# Side-chain swaps in a minibinder against a cyanobacterial Tox-PL-2 domain

The target is a Tox-PL-2 domain-containing protein from Cyanophyceae.

Target sequence: MDKSWSNDEIRQQIAQVANRFGLFECDACSLAIKEFLIQKNIQGKQIKLYTGNAKGKYGNIYHDSLGRNIATNGRHEGISVNIGGQEIVFDNINHEGISREHWIANLYCLALDLGGDWEVTEIEF

Starting binder sequence: DDERSWRRFRKANPQIFEDGETDFDEEGRAELRELLAEVEEAYRERPKPYLARLIALLRRRLAQ

A model of the two together, with the target as the first chain:
Amino acid sequence: MDKSWSNDEIRQQIAQVANRFGLFECDACSLAIKEFLIQKNIQGKQIKLYTGNAKGKYGNIYHDSLGRNIATNGRHEGISVNIGGQEIVFDNINHEGISREHWIANLYCLALDLGGDWEVTEIEF
Amino acid sequence: DDERSWRRFRKANPQIFEDGETDFDEEGRAELRELLAEVEEAYRERPKPYLARLIALLRRRLAQ
């Protein structure tokens, strides 16, 4: 960064971008946040989750705190940024950011009940 | 627990439950058969009651 931004300033600006998006807009939200961070020379990661290839129509992603499905194509994503030494994840649901651990803990798919795990892809920028 | 797992599954997959869904086409039935096989394998490893419930539901839907 050209100058030292406070942790609160960085978080607030990302939240302003994320606030433009809602349910079923995770990809547009991630793109907007990524473009904003690149414009400001702030490094981050795009984190993509996939339910796996075994479920087809049963790849819904359910969000525990919201009590509803947030994806029907088995895919969800967000942007992680290191703020104050902590990894904070922003997505179309957690506009103010959340720890990676709590971000994952809210998400359910059938594979988790069958002994599987998320397929995770991380793309640094 | 098992009841939480059942409720999450039901909420995530309402199309499987009889109370709101129509018959499946052949592609849908093939997907149900694949799901049943996966649930049966998970049940053999960890015989949780809700997986037994799910097996019974899937077998019933496939018999229709």
């Amino acid at each position: 960064m050209d100058k030292s931004w406070s942790n609160d300033e960085i978080r607030q600006q990302i939240a302003q971008v994320a606030n433009r998006f809602g349910l079923f807009e995770c990809d547009a939200c991630s793109l907007a946040i990524k473009e904003f961070l690149i414009q400001k020379n702030i490094q981050g990661k795009q984190i993509k989750l996939y339910t796996g290839n075994a479920k087809g129509k049963y790849g819904n992603i359910y969000h525990d705190s919201l009590g509803r499905n947030i994806a029907t194509n088995g895919r969800h994503e967000g942007i992680s940024v290191n703020i104050g030494g902590q990894e904070i994840v922003f997505d179309n649901i957690n506009h103010e950011g959340i720890s990676r651990e709590h971000w994952i803990a809210n998400l359910y798919c059938l594979a988790l009940d069958l002994g599987g795990d998320w397929e995770v892809t991380e793309i640094e920028f | 627990d098992d009841e939480r797992s059942w409720r999450r599954f039901r909420k995530a997959n309402p199309q499987i439950f009889e109370d709101g869904e129509t018959d499946f086409d052949e592609e849908g039935r093939a997907e149900l058969r694949e799901l049943l096989a996966e649930v049966e394998e998970a049940y053999r490893e960890r015989p949780k009651p809700y997986l037994a419930r799910l097996i019974a539901l899937l077998r019933r839907r496939l018999a229709q």

All structures and binding effects described here are predicted by computation, and none has been measured.

## 1. E38Q

Glu38, in the binder's second helix, forms a salt bridge with target Lys55. The predicted effect of E38Q is to leave binding about as it is. Gln38 gives up the bridge and rests against target Leu114. Either the charge pair is worth little or the new contact makes up for it. The starting design remains the parent.

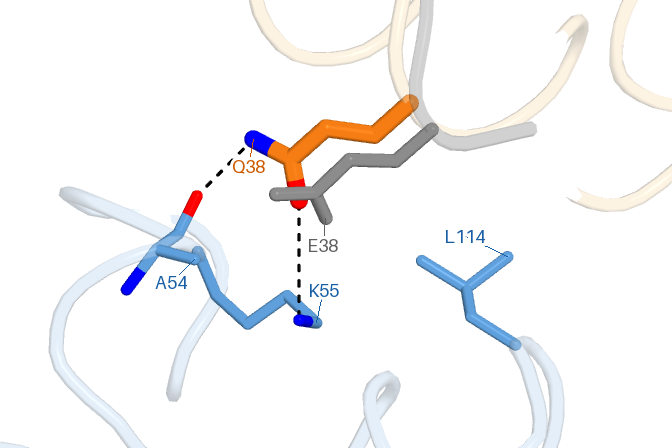
E38Q is shown with target Ala54, Lys55 and Leu114, with the old side chain gray, the new one orange and target residues blue. Only one of the repeated predictions is pictured each time, with dashes for its possible hydrogen bonds; the text goes by what most predictions agree on, which may be fewer bonds.

## 2. K11R

Lys11, in the binder's first helix, lies against target Tyr62. When K11R is modeled, the complex is essentially unaffected. Arginine keeps the contact, and binder Ala12 now meets Tyr62 too. One long, positive side chain seems to serve as well as the other, and the parent stays.

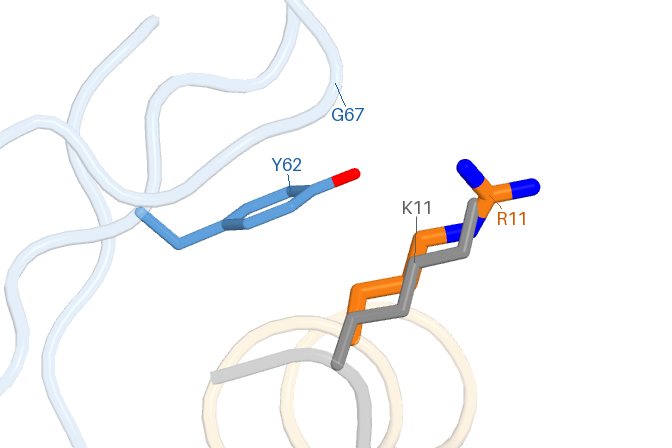
K11R is shown with target Tyr62 and Gly67.

## 3. E31D

Binder Glu31, in the second helix, grazes the target loop at Gly56, Lys57 and Tyr58. With E31D, predicted affinity holds. The shorter aspartate only brushes Tyr58, while binder Gln15 gains a contact with target Lys57. The glutamate's extra reach probably contributes little, and the swap is not kept.

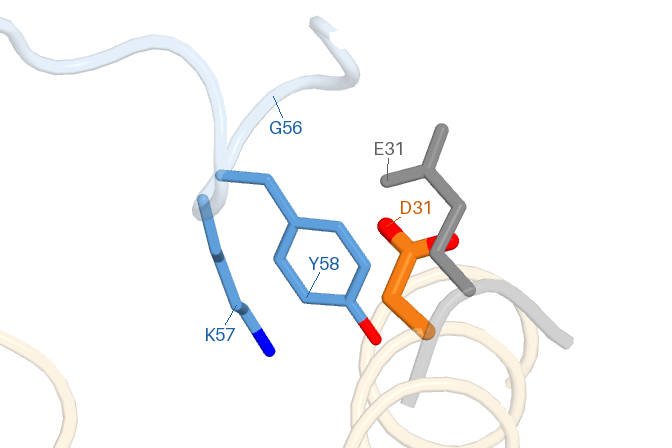
E31D is shown with target Gly56, Lys57 and Tyr58.

## 4. N13Q

Asn13, in the loop after the binder's first helix, makes glancing contact with target Tyr58 and Asn60. Relative to the parent, N13Q is likely neutral for binding. Glutamine lies against both residues and hydrogen-bonds to the Tyr58 backbone, but the cost of ordering a more flexible side chain may cancel the gain. The parent is unchanged.

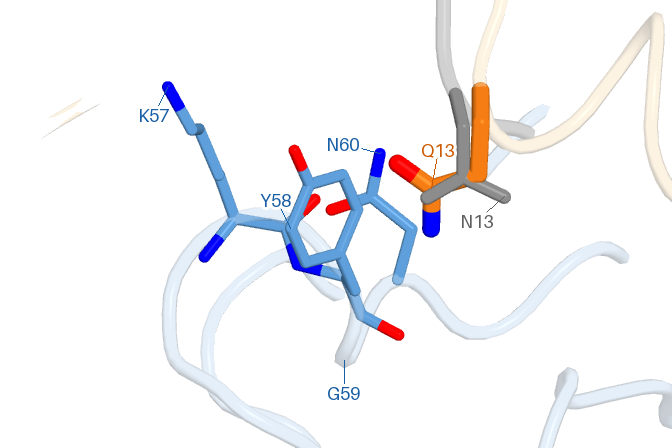
N13Q is shown with target Lys57, Tyr58, Gly59 and Asn60.

## 5. L51K

Leu51, in the binder's third helix, lightly touches target Leu114. Swap in L51K and the design is predicted to be a weaker binder. Lysine only skims target Asp113, forming no salt bridge, and binder Tyr50 shifts its hydrogen bond from the Asp113 side chain to the backbone. A charge at this nonpolar edge may disturb the helix's seating. Leucine stays.

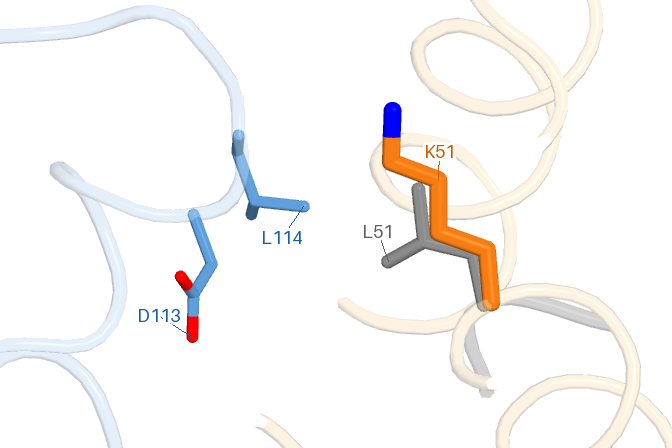
L51K is shown with target Asp113 and Leu114.

## 6. K11G

This variant removes the side chain of binder Lys11, which leans on target Tyr62. What K11G does to binding, by prediction, is strengthen it. Gly11 has only faint contact with target Tyr62 and Asn69, and binder Ala12 now meets Tyr62. That Ala12 contact also appears with K11R, so it cannot alone explain the gain. Losing a long, charged side chain may let the helix settle more comfortably. This variant becomes the parent.

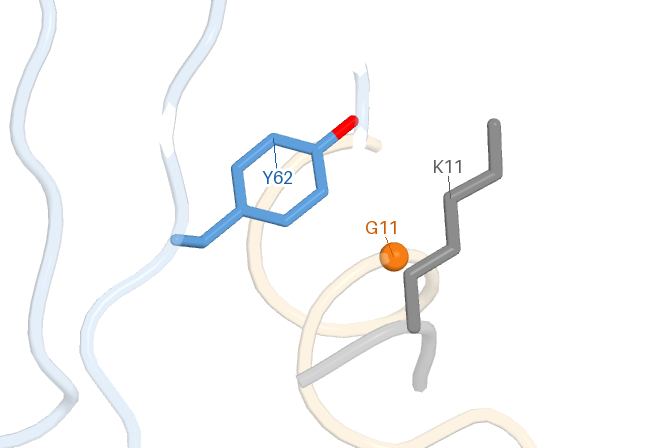
K11G is shown with target Tyr62.

## 7. A12L

Binder Ala12 sits against target Tyr62 and Tyr108, with backbone hydrogen bonds to Asn60 and Asn69. When A12L is modeled, the complex is severely destabilized, and the binder has no reliable placement. Backbone hydrogen bonds require a close approach, so a space that suits a methyl group probably cannot take leucine. Alanine is retained.

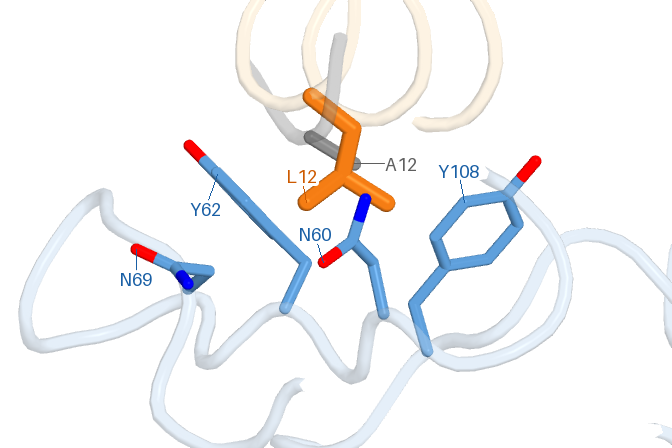
A12L is shown with target Asn60, Tyr62, Asn69 and Tyr108.

## 8. G11S/V39A

Binder Gly11 lies just within reach of target Tyr62 and Asn69, and Val39, in the second helix, contacts target Leu114. As a result of G11S/V39A, predicted affinity falls sharply, leaving no trustworthy binding geometry. Position 11 has already accommodated lysine and arginine, so lost hydrophobic contact at 39 is a plausible cause, although neither swap is tested alone. Both are dropped.

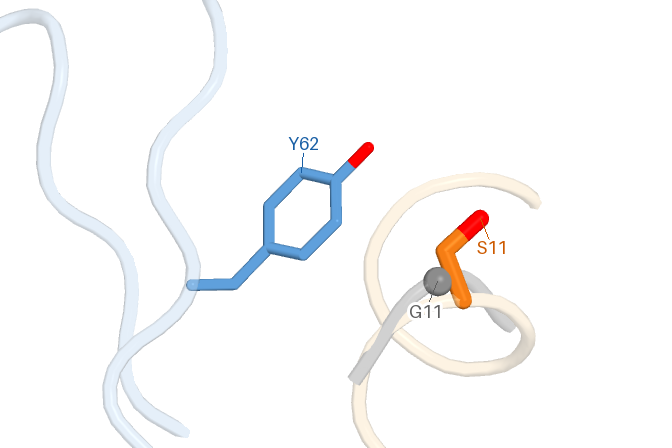
G11S is shown with target Tyr62.

## 9. E31L/L35F

Binder Glu31 skims target Gly56 and Lys57, while Leu35, a turn along the helix, fits against target Tyr58 and Leu110. E31L/L35F is likely to be highly detrimental to binding. The position of the binder becomes uncertain, so there are no new contacts to interpret. Phenylalanine may overfill the space at 35, or leucine may suit the polar loop poorly. The parent stands.

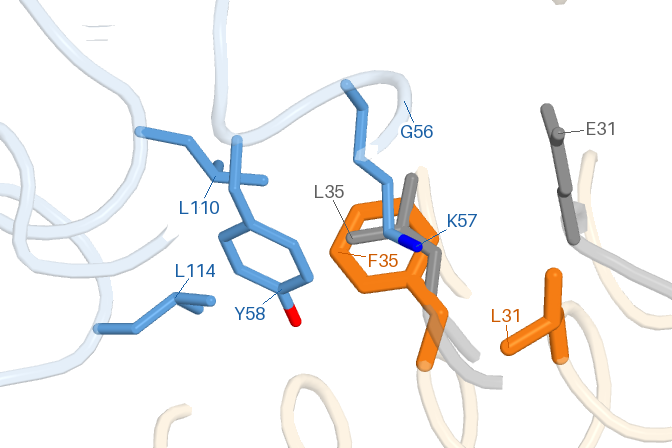
L35F and E31L are shown with target Gly56, Lys57, Tyr58, Leu110 and Leu114.

## 10. A42L

Ala42, in the binder's second helix, rests on target Leu114. Swap in A42L and the model gives a far weaker binder, with no dependable docking arrangement. Although leucine matches its partner's nonpolar character, its bulk probably holds the two helices apart. The swap is discarded.

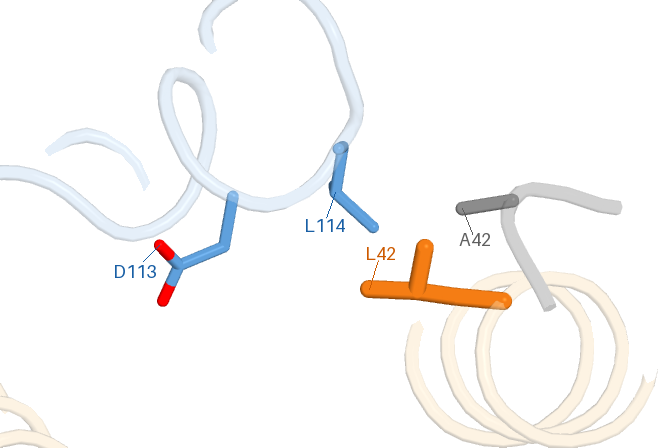
A42L is shown with target Asp113 and Leu114.

## 11. R4F/L35V

Arg4, in the binder's first helix, forms a salt bridge with target Asp64 and a hydrogen bond to the Ala105 backbone. Binder Leu35 contacts target Tyr58 and Leu110. The predicted effect of R4F/L35V is to weaken binding greatly, and no convincing complex emerges. Phenylalanine cannot make arginine's polar bonds, and valine is shorter than leucine and less suited to a helix. Either could account for the loss, and neither is kept.

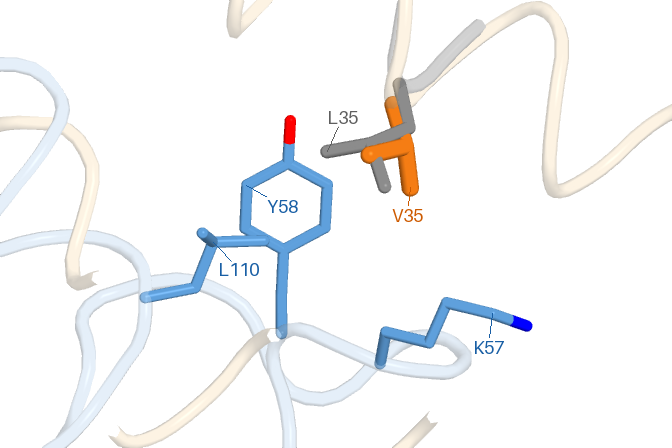
L35V is shown with target Lys57, Tyr58 and Leu110, with the variant laid onto the parent's pose.

## 12. N13Y/L32M

In the current parent, binder Asn13 lies against target Lys57, which binder Leu32, in the second helix, just reaches. When N13Y/L32M is modeled, the complex is stabilized. Tyr13 nestles against target Tyr58 and Asn60 and hydrogen-bonds to both backbones. Met32 only brushes Tyr58, and binder Ala12 loses its contact with target Tyr62.

A broad, rigid ring may fit this loop better than the flexible glutamine tried earlier, though this variant alone cannot divide the credit between its swaps. Both carry forward in the new parent.

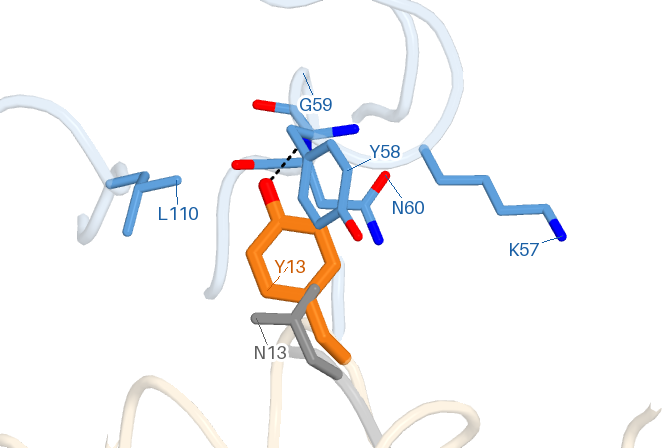
N13Y is shown with target Lys57, Tyr58, Gly59, Asn60 and Leu110.

## 13. E38Q

In the new parent, binder Glu38 still pairs with target Lys55. With E38Q, predicted affinity is steady. Gln38 again lies against target Leu114, and binder Glu34 also loses its bridge to Lys55. That both can go suggests that these charge pairs are not essential. The parent is retained.

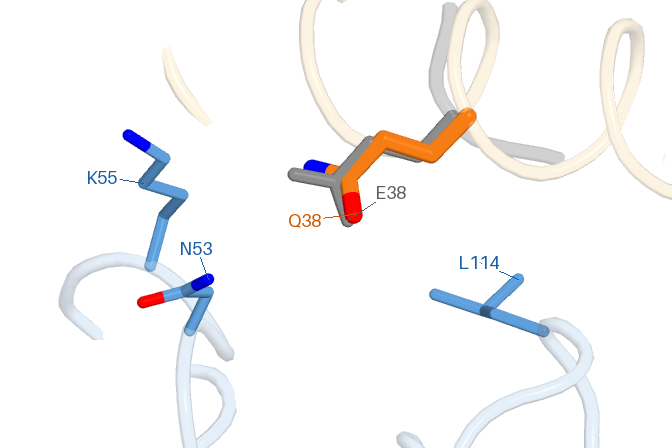
E38Q is shown with target Asn53, Lys55 and Leu114.

## 14. M32L/E38Q

Binder Met32 grazes target Tyr58, and Glu38 bridges to target Lys55. Relative to the parent, M32L/E38Q is likely neutral for binding. Leu32 grazes Tyr58 as methionine does, and Gln38 contacts target Leu114. Since E38Q alone is neutral, methionine appears dispensable, which points to Tyr13 as the main source of the gain in variant 12. The parent stays.

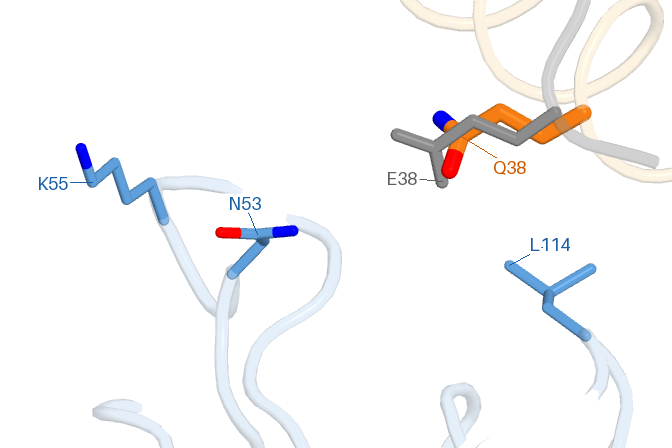
E38Q is shown with target Asn53, Lys55 and Leu114.

## 15. W6Y/Y43N

Neither Trp6, in the binder's first helix, nor Tyr43, in its second, has lasting contact with the target. Swap in W6Y/Y43N and the expected result is a much weaker binder.

The replacements also stay clear of the target, yet the interface shifts. Binder Tyr13 loses its hold on target Tyr58 and its hydrogen bond to the Asn60 backbone, bonding to the Lys57 backbone instead. Binder Glu38 gains a hydrogen bond to Tyr58 and a contact with Leu114. One or both original aromatics may support the binder's own fold, and both are retained.

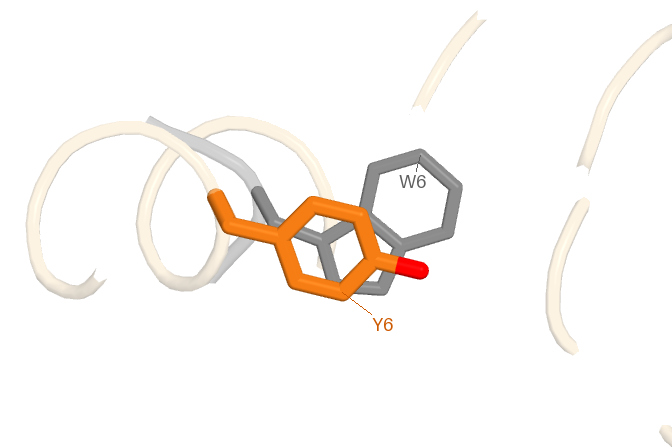
W6Y is shown, with no target residue close enough to be drawn.

## 16. Y13N/E38M

Binder Tyr13 contacts target Tyr58 and Asn60 and bonds to their backbones, while Glu38 pairs with target Lys55. What Y13N/E38M does to predicted binding is weaken it greatly. Asn13 keeps only a contact with Tyr58, and Met38 trades the salt bridge for contact with target Leu114. Binder Arg8 loses its hydrogen bonds to the backbones of target Ala105 and Leu107, although Ala12 regains target Tyr62.

Because position 38 tolerates glutamine, losing the tyrosine is the likelier cause, but methionine may contribute. The variant is set aside.

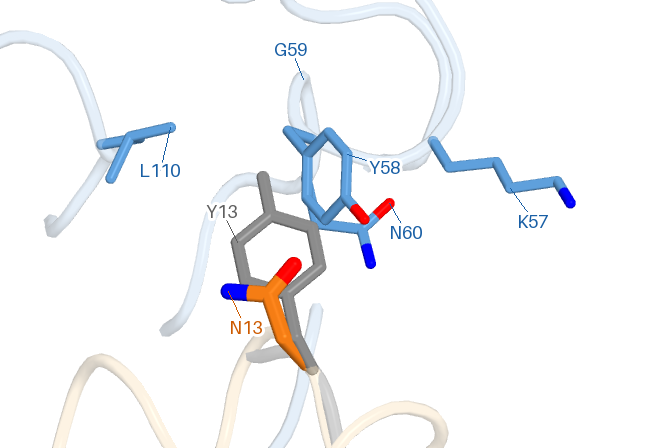
Y13N is shown with target Lys57, Tyr58, Gly59, Asn60 and Leu110.

## 17. E41A

Glu41, in the binder's second helix, has no persistent partner on the target. When E41A is modeled, the stability of the complex changes little. Alanine makes no regular contact either, and the bridge from binder Glu34 to target Lys55 lapses, again at no evident cost. Position 41 probably lies outside the interface, and the parent is kept.

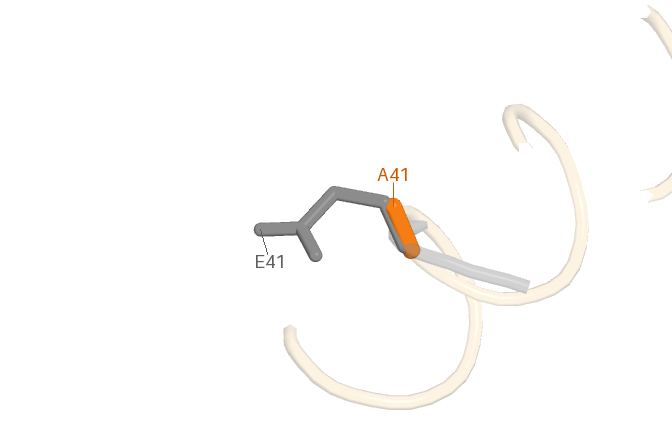
E41A is shown, with no target residue close enough to be drawn.

## What the target asks of a binder

The best design is variant 12, which differs from the start by K11G/N13Y/L32M. It is predicted to bind far better than the starting design, through a confidently modeled interface.

Final binder sequence: DDERSWRRFRGAYPQIFEDGETDFDEEGRAEMRELLAEVEEAYRERPKPYLARLIALLRRRLAQ

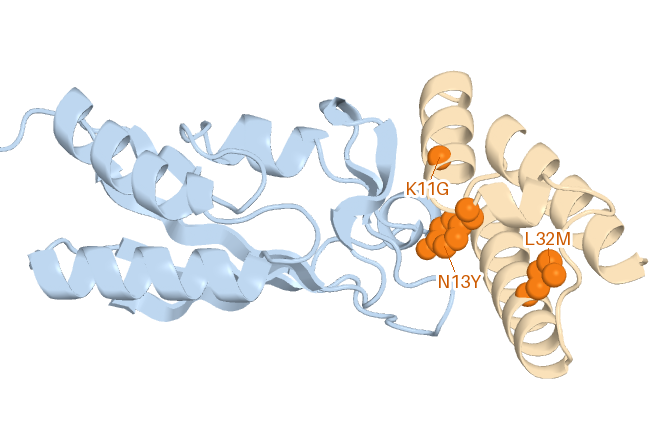
The whole final complex is shown, with the target pale blue, the binder pale orange and the side chains that differ from the start as orange spheres.

Along the binder's first helix and the following loop, the predictions favor glycine at 11, alanine at 12 with its backbone bonded to target Asn60 and Asn69, and tyrosine at 13 against the Tyr58 to Asn60 loop. Binder Arg4 and Arg8 both pair with target Asp64, and Arg8 also contacts target Tyr62 and Tyr108 and bonds to the backbone at Ala105 and Leu107. Neither arginine is tested alone.

On the nonpolar side, the predictions favor the existing fit: binder Phe9 on target Leu110, Leu35 on Tyr58 and Leu110, and Val39 and Ala42 on Leu114. Binder Tyr50 hydrogen-bonds to target Asp113, and its neighbor at 51 does better as leucine than as lysine. Conservative swaps at binder positions 31, 32 and 38, alanine at 41 and loss of the bridges to target Lys55 all appear tolerated.

The predictions argue against added bulk at binder positions 12 and 42. With less certainty, because the swaps come in pairs, they also discourage resizing Leu35, shortening Val39, removing Arg4, or replacing Trp6 and Tyr43, which may matter without touching the target.